# Editing an antibody against a glyoxalase-family protein

A glutamate sits in a loop of the target, with lysines and a patch of oily side chains nearby. This is the site an antibody Fv faces on a glyoxalase/fosfomycin resistance/dioxygenase domain-containing protein. All structures and binding effects here come from computation, not experiment.

Target sequence: MQADVFHLAYPIKDKEDTRLFYRDILGCSVGREAKNWIDFNFFGHQLSFHIRPDAFTGPSVTNDVDGKKVPVRHFGAVLDWQDWHVLRDRLVEFNIEFVIKPYIRFKGETGEQATMFFLDPSGNALEFKSFKDRSQIFAP

Starting antibody: VH: QITLKESGPTLVKPTQTLTLTCTFSGFSLPFEYIEASWIRQPPGKALEWLALIGHFFKNKNNPSLKSRLTVTKDTSKNQVVLTMTNMDPVDTATYYCARVYYNYIFDYWGQGTLVTVSS VL: DIQMTQSPSSLSTSVGDRVTITCRASQGIGTDLAWYQQKPGKAPKLLIYEASTLQSGVASRFSGSGSGTDFTFTISSLQPEDVATYFCQQAFNLPATFGQGTKLEIK

In silico complex, binder last:
């Protein structure tokens, strides 16, 4: 059995800030919405947000990666190489603050991959990856 | 090309509150997406980062100055405003506003305004 | 806070000479380093960011290198208009922090 669309739900602090970020900056179309929630088409997957500011009052769980506190919980997509670079350029154009700035790992090697981490307006962490050779996505 | 200009008082007495305004022009993005920072330079000393304001990540202030700093953004006037309370002679410096680029790089600066704190 | 230490604090050299200024961070900062030029009475001007990327409109005689904790700024052939103070700045974490500066003069 193989799912067509991944579903993910996360809390947010503010619906209008979230709409501006996901729709206007990331290019995600809005799905259904109500007073306390909003859905997005997140790169072909269903991303559901519920307004719950109380979810952000406790301590964050992070890993220390090269002196950066990187949230353990994060989500994103693996994009085609060209699409990853288009998104990177758009995020830089909009001056998004990165947790991990866009960079290439294992450059020139079989596992060559691009990655970037940033936060949405509520502090949810996103990671967008791309593999130069897409056969490497699930490679052991 | 983007330009920034600081304005405000050049002389402030100890304990008074300083208010400086940075006016932006020549920018291509909507002003609400522009991140700005305040940075000061005491005479003969290194630059000191004060605060940053962005659309999504709100105010970030230098912890060494605690709650003395408030930065606000007025999109109707294309302005960023610094308020700094309880001024002291050690706060005498040239105050710059700058545009923030690619996290914490300052690619365009205003000309600066010297603020002297004395009785 | 990440401390930035520059060397030397001042330098006097001749037009046409190669100038080298170093900057050391108190912890690893990857390539998140910028170099600024500041002339007397003027605001700093960004020359280099990401350790080695030249800002648009900046002369090619300026260059930067390094990663981690040790960084180098170079002027390949000093020109009279390059008389200034030069600062490094880490852009890795807040608070952003600056080196104390290197005053460059012509003999």

H: and L: mark the antibody's heavy and light chains, and residues without a prefix belong to the target. Numbering is sequential along each chain. Every mutant is built on the baseline, the best design so far.

## 1. What does H:V100T do in CDR-H3?

Result: Predicted affinity is higher, and this mutant becomes the baseline. Valine and threonine both hydrogen-bond to Asn95 through their backbone. A hydroxyl may suit these polar surroundings, but the contacts do not explain the gain.

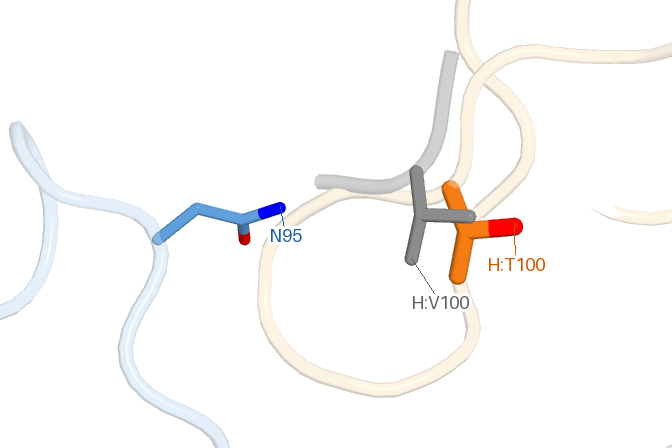
H:V100T beside Asn95, with the old side chain gray, the new one orange and the target blue. Throughout, dashed lines are the polar contacts of just the one model drawn; a bond that most other predictions lack is treated as absent in the text.

## 2. How do H:H55P, H:Y101F and L:F92Y fare together?

Result: The trio lowers predicted affinity and is dropped. In CDR-H3, H:Phe101 lacks the hydroxyl that bonded to the Val92 backbone. In CDR-L3, L:Tyr92 trades a backbone hydrogen bond with Lys68 for a bond to Gly67. Proline removes faint CDR-H2 contacts with Phe94 and Asn95 and may constrain that loop. No single edit can be blamed.

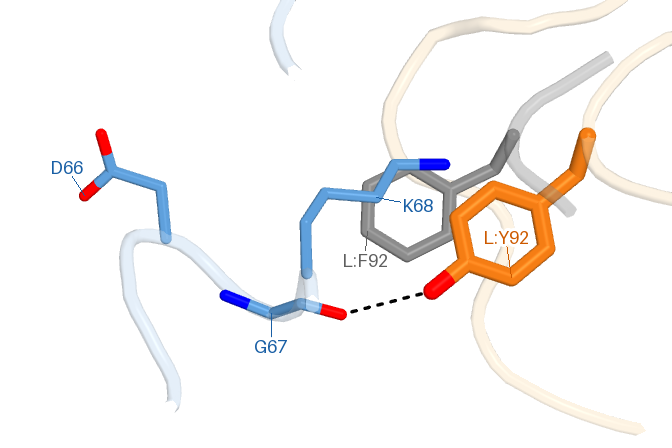
L:F92Y with Asp66, Gly67 and Lys68.

## 3. What about H:Y33F, H:Y102W and L:D32F?

Result: Predicted affinity is far lower, so the baseline stays. Previously, H:Tyr33 rested on Phe94, H:Tyr102 nestled among Val92, Phe98, Lys101 and Pro102, and L:Asp32 formed a salt bridge with Lys101. The mutant cannot be placed reliably on the target, so crowding by tryptophan and the lost charge pair are only possible causes.

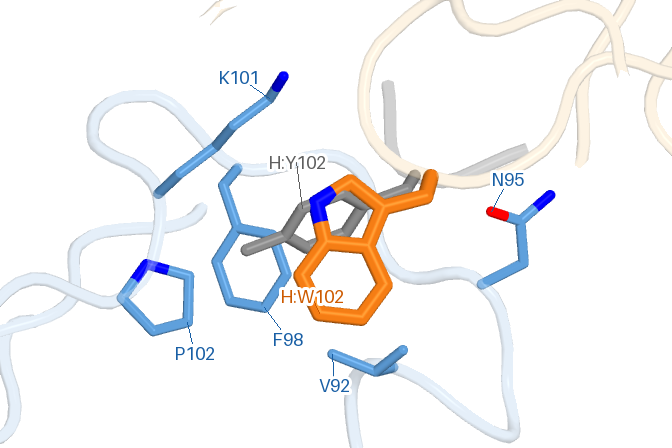
H:Y102W overlaid on the earlier pose, with Val92, Asn95, Phe98, Lys101 and Pro102.

## 4. What follows from the charge reversal H:E35R?

Result: Predicted affinity rises, and the edit is kept. The CDR-H1 glutamate only grazed Asn95. Arginine lies against Asn95 and forms a salt bridge with Glu97, the loop glutamate. Offering that acid an opposite charge probably accounts for the gain.

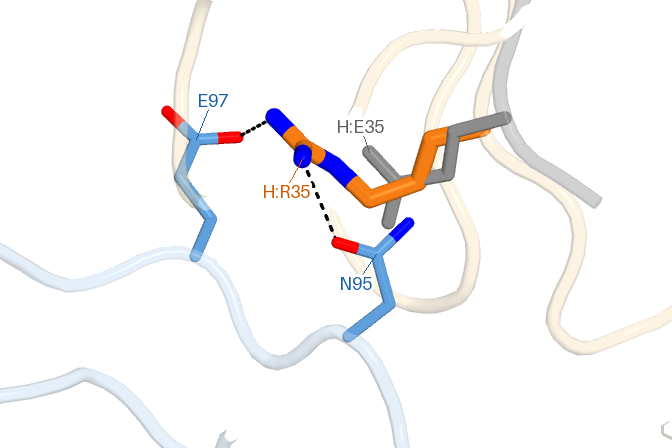
H:E35R with Asn95 and Glu97.

## 5. Does H:H55F make a difference in CDR-H2?

Result: Predicted affinity is about the same, and histidine stays. It has no lasting target contact, whereas phenylalanine reaches Phe21, Ile25 and Ile96. The oily partners look well matched, yet the added contacts bring no clear benefit.

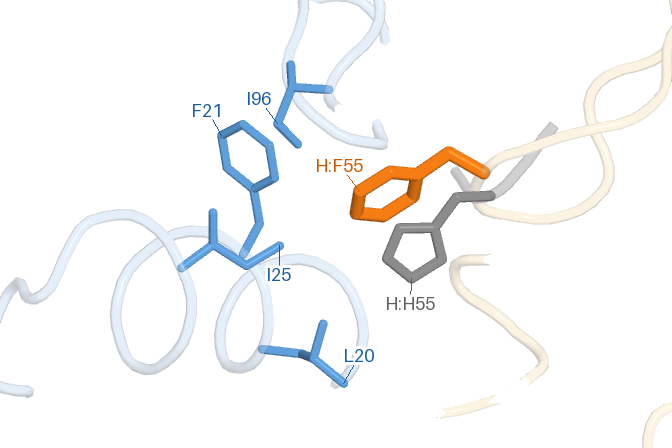
H:H55F with Leu20, Phe21, Ile25 and Ile96.

## 6. What happens with H:N103Y in CDR-H3?

Result: This mutant has much lower predicted affinity and is set aside. Asparagine hydrogen-bonded to the Phe98 backbone, while tyrosine bonds to Lys68 and the Val99 backbone instead. H:Arg35 also loses its bridge to Glu97, suggesting that the larger ring shifts the interface.

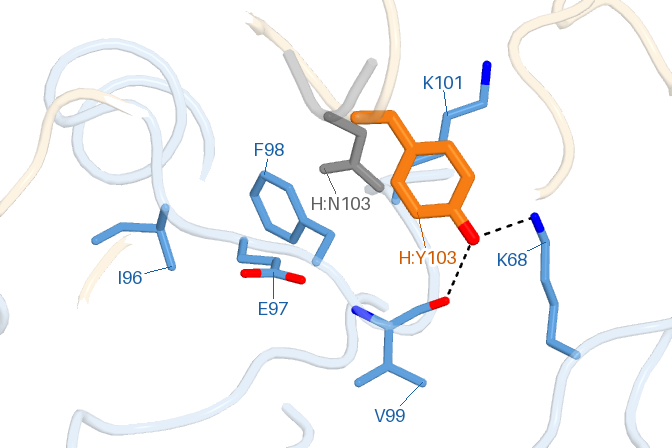
H:N103Y with Lys68, Glu97, Phe98, Val99 and their neighbours.

## 7. How do H:G54R, H:H55F and L:A91D combine?

Result: Together they give higher predicted affinity, and all three carry forward. None of the old residues touched the target consistently. Now H:Arg54 in CDR-H2 pairs with Glu97, L:Asp91 in CDR-L3 pairs with Lys101, and H:Phe55 leans on Leu20, although H:Lys60 gives up its own bridge to Glu97. Since H:H55F alone changed little, the new charges are plausible contributors, but neither is isolated.

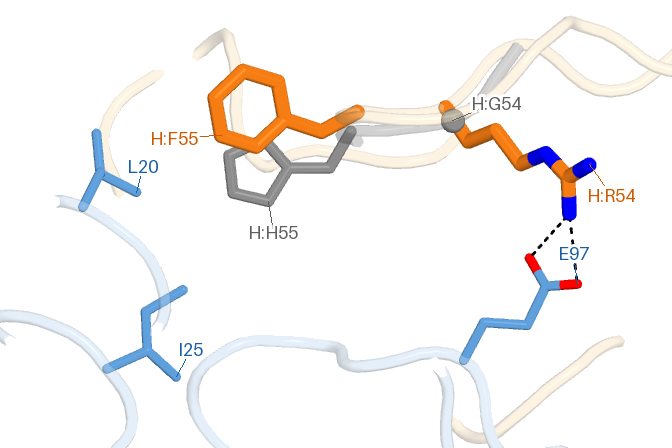
H:H55F and H:G54R with Leu20, Ile25 and Glu97.

## 8. What comes of H:F55W, H:F56S and H:T100L?

Result: Predicted affinity falls steeply, and none is kept. H:Phe56 in CDR-H2 covered Asp17, Leu20, Phe21, Ile25 and Pro121, while serine reaches only Pro121. H:Trp55 picks up Phe21 and Ile25 but leaves Leu20. H:Leu100 keeps the backbone bond to Asn95, though neighbouring H:Tyr101 loses contacts. Poorer coverage of the oily patch is one likely factor.

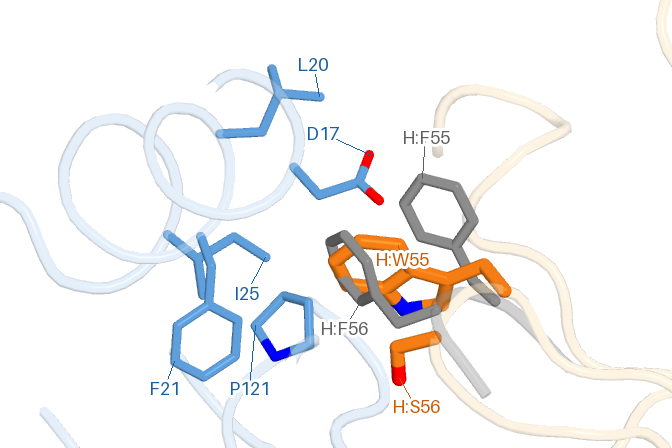
H:F56S and H:F55W with Asp17, Leu20, Phe21, Ile25 and Pro121.

## 9. How does H:Y33D play out in CDR-H1?

Result: Predicted affinity is lower, so tyrosine remains. Its ring lay against Leu20, whereas aspartate makes a backbone-to-backbone hydrogen bond with Phe94. H:Leu29 also leaves Phe94, and H:Phe56 leaves Phe21. The new bond apparently cannot repay the lost hydrophobic packing.

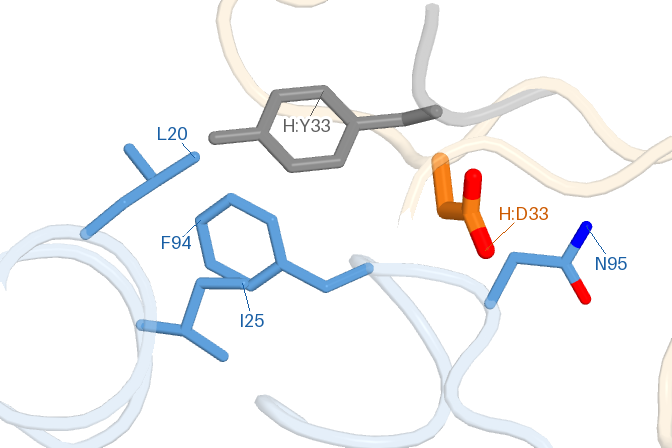
H:Y33D with Leu20, Ile25, Phe94 and Asn95.

## 10. What is the effect of H:R35E, H:R54D and L:D91A?

Result: A large drop in predicted affinity leaves the baseline in place. The edits replace both arginines at Glu97 with acids and remove a partner of Lys101. Repulsion and lost salt bridges are a reasonable reading, though there is no dependable model of this complex.

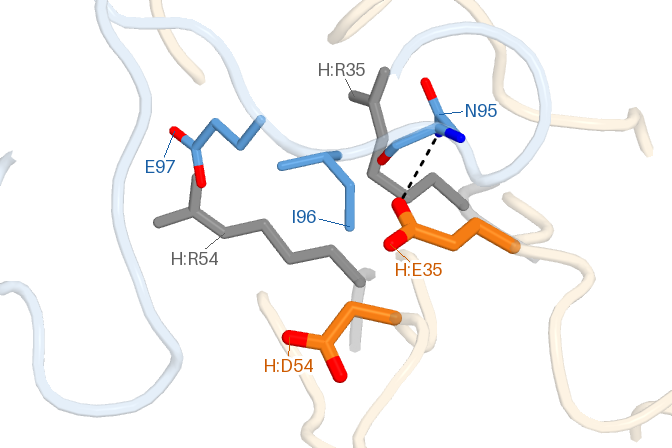
H:R35E and H:R54D with Asn95, Ile96 and Glu97.

## 11. Does H:T100S matter?

Result: Predicted affinity barely moves, and threonine is retained. Serine makes the same backbone bond to Asn95, so threonine's methyl group seems dispensable at this CDR-H3 position.

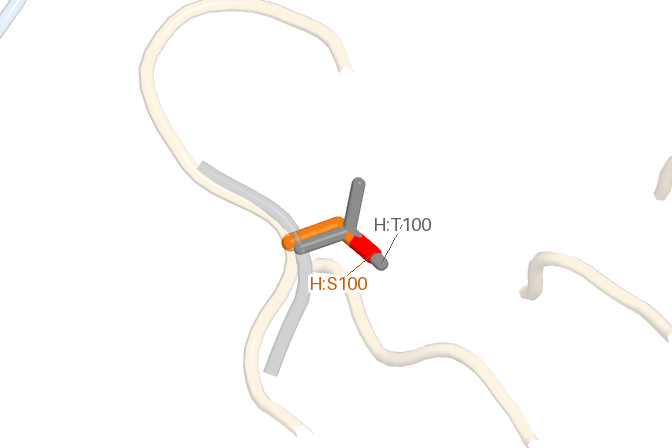
H:T100S, with no target residue near enough to draw.

## 12. What does H:R35Y change?

Result: Tyrosine gives lower predicted affinity and is not adopted. It touches Asn95 and Glu97, but arginine's hydrogen bonds to the former and salt bridge to the latter are gone. Simply filling this CDR-H1 space appears insufficient.

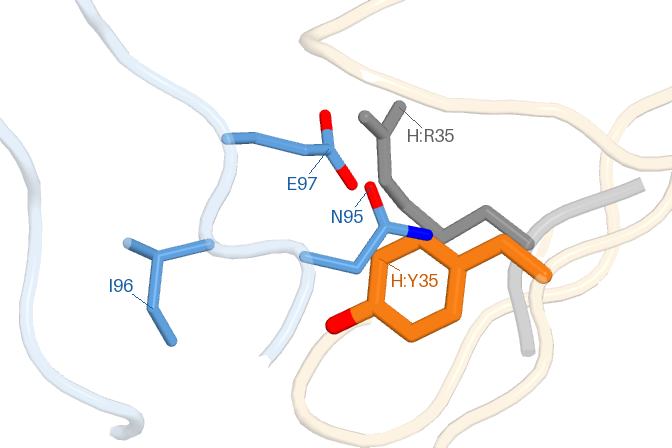
H:R35Y with Asn95, Ile96 and Glu97.

## 13. How does H:T100Q compare?

Result: Predicted affinity is lower, and the baseline holds. The backbone bond to Asn95 survives, but H:Tyr101 loses its bond to Val92, and both it and H:Arg35 lose packing against Asn95. The leucine in mutant 8 came with the same losses, which suggests that longer side chains here disturb their neighbours.

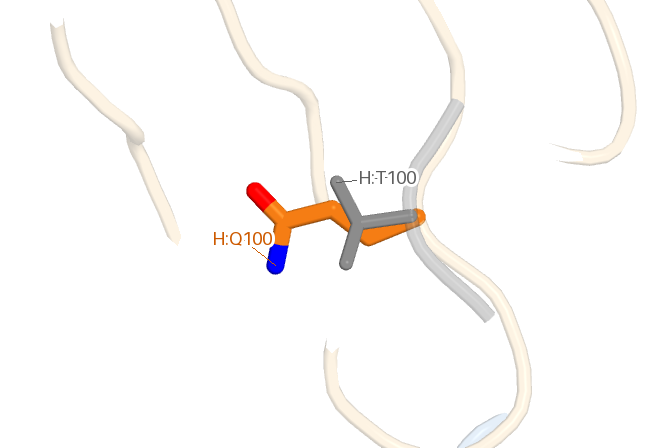
H:T100Q, with no target residue within drawing range.

## 14. What happens when L:D91E lengthens an acid?

Result: Predicted affinity is essentially unchanged, so aspartate stays. Either acid bridges from CDR-L3 to Lys101, whose flexible side chain can probably absorb the difference in reach.

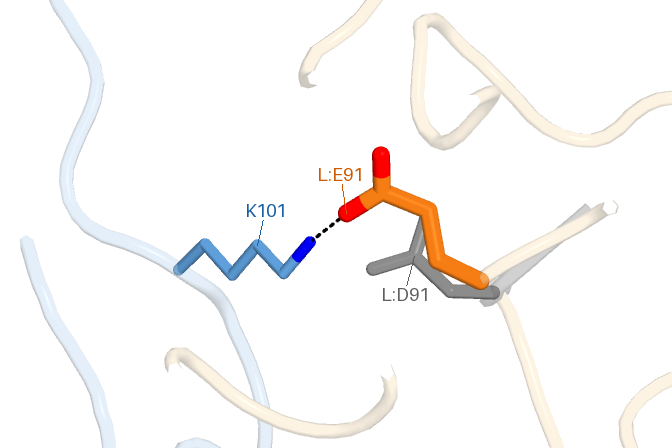
L:D91E with Lys101.

## 15. What does H:Y101F do alone?

Result: The mutant roughly matches the baseline in predicted affinity and does not replace it. The ring still rests on Val92 but loses the hydrogen bond to that backbone and the contact with Asn95. The hydroxyl seems to add little, so the loss in mutant 2 may owe more to its other edits.

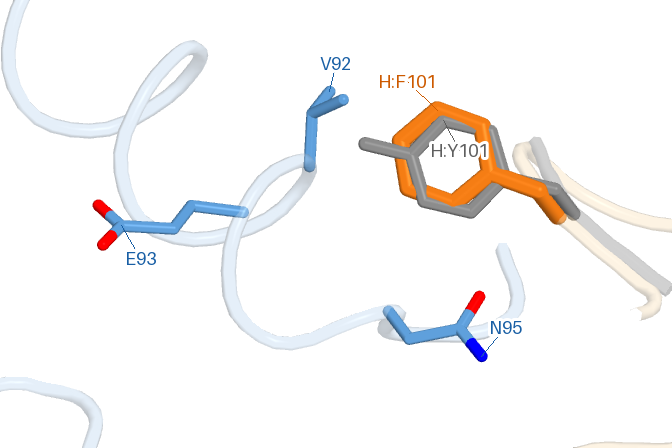
H:Y101F with Val92, Glu93 and Asn95.

## 16. Where do H:L52T, H:R54D and L:D91E lead?

Result: Predicted affinity is lower, and the edits are discarded. In CDR-H2, H:Thr52 loses a marginal contact with Glu97, and H:Asp54 puts a negative charge where arginine paired with that acid. L:Glu91 still bridges to Lys101 and made little difference alone. Repulsion at Glu97 is the likeliest cause, though H:L52T may contribute.

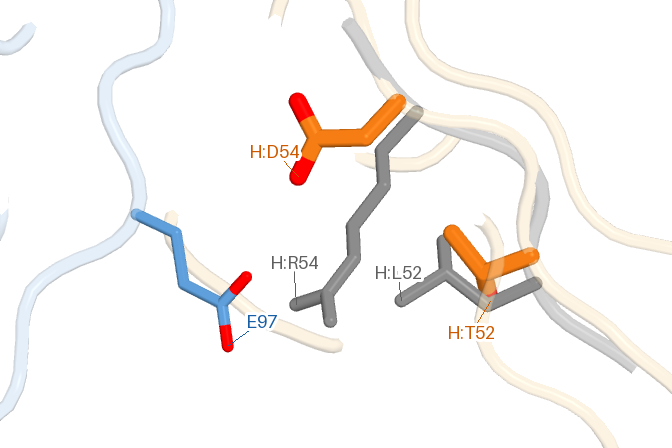
H:R54D and H:L52T with Glu97.

## The resulting design

Mutant 7 is the best overall, with far higher predicted affinity than the start and a confidently modelled interface. It carries H:E35R, H:G54R, H:H55F, H:V100T and L:A91D.

Final antibody: VH: QITLKESGPTLVKPTQTLTLTCTFSGFSLPFEYIRASWIRQPPGKALEWLALIRFFFKNKNNPSLKSRLTVTKDTSKNQVVLTMTNMDPVDTATYYCARTYYNYIFDYWGQGTLVTVSS VL: DIQMTQSPSSLSTSVGDRVTITCRASQGIGTDLAWYQQKPGKAPKLLIYEASTLQSGVASRFSGSGSGTDFTFTISSLQPEDVATYFCQQDFNLPATFGQGTKLEIK

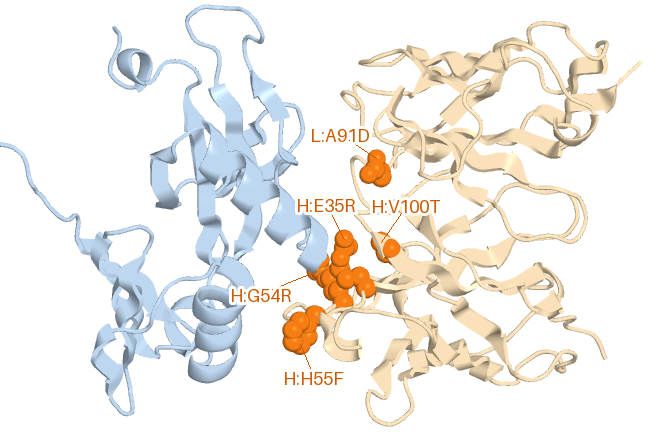
The final complex, with the target pale blue, the antibody pale orange and the edited side chains as orange spheres.

## What this target wants

The predictions favor complementary charges: H:Arg35 and H:Arg54 around Glu97, and L:Asp32, L:Glu50 and either acid at L:91 around Lys101. They also favor aromatic cover for the patch around Leu20, supplied by H:Tyr33 and, most broadly, H:Phe56.

In CDR-H3, the preferred pattern is a small hydroxyl-bearing residue at H:100, tyrosine or phenylalanine at H:101, and a compact asparagine at H:103 to meet the Phe98 backbone. H:Tyr102 packs widely and H:Tyr104 hydrogen-bonds to Glu97, though neither is tested alone.

The predictions argue against acids near Glu97, bulkier side chains at H:100 or H:103, and small polar replacements for the rings on the oily patch.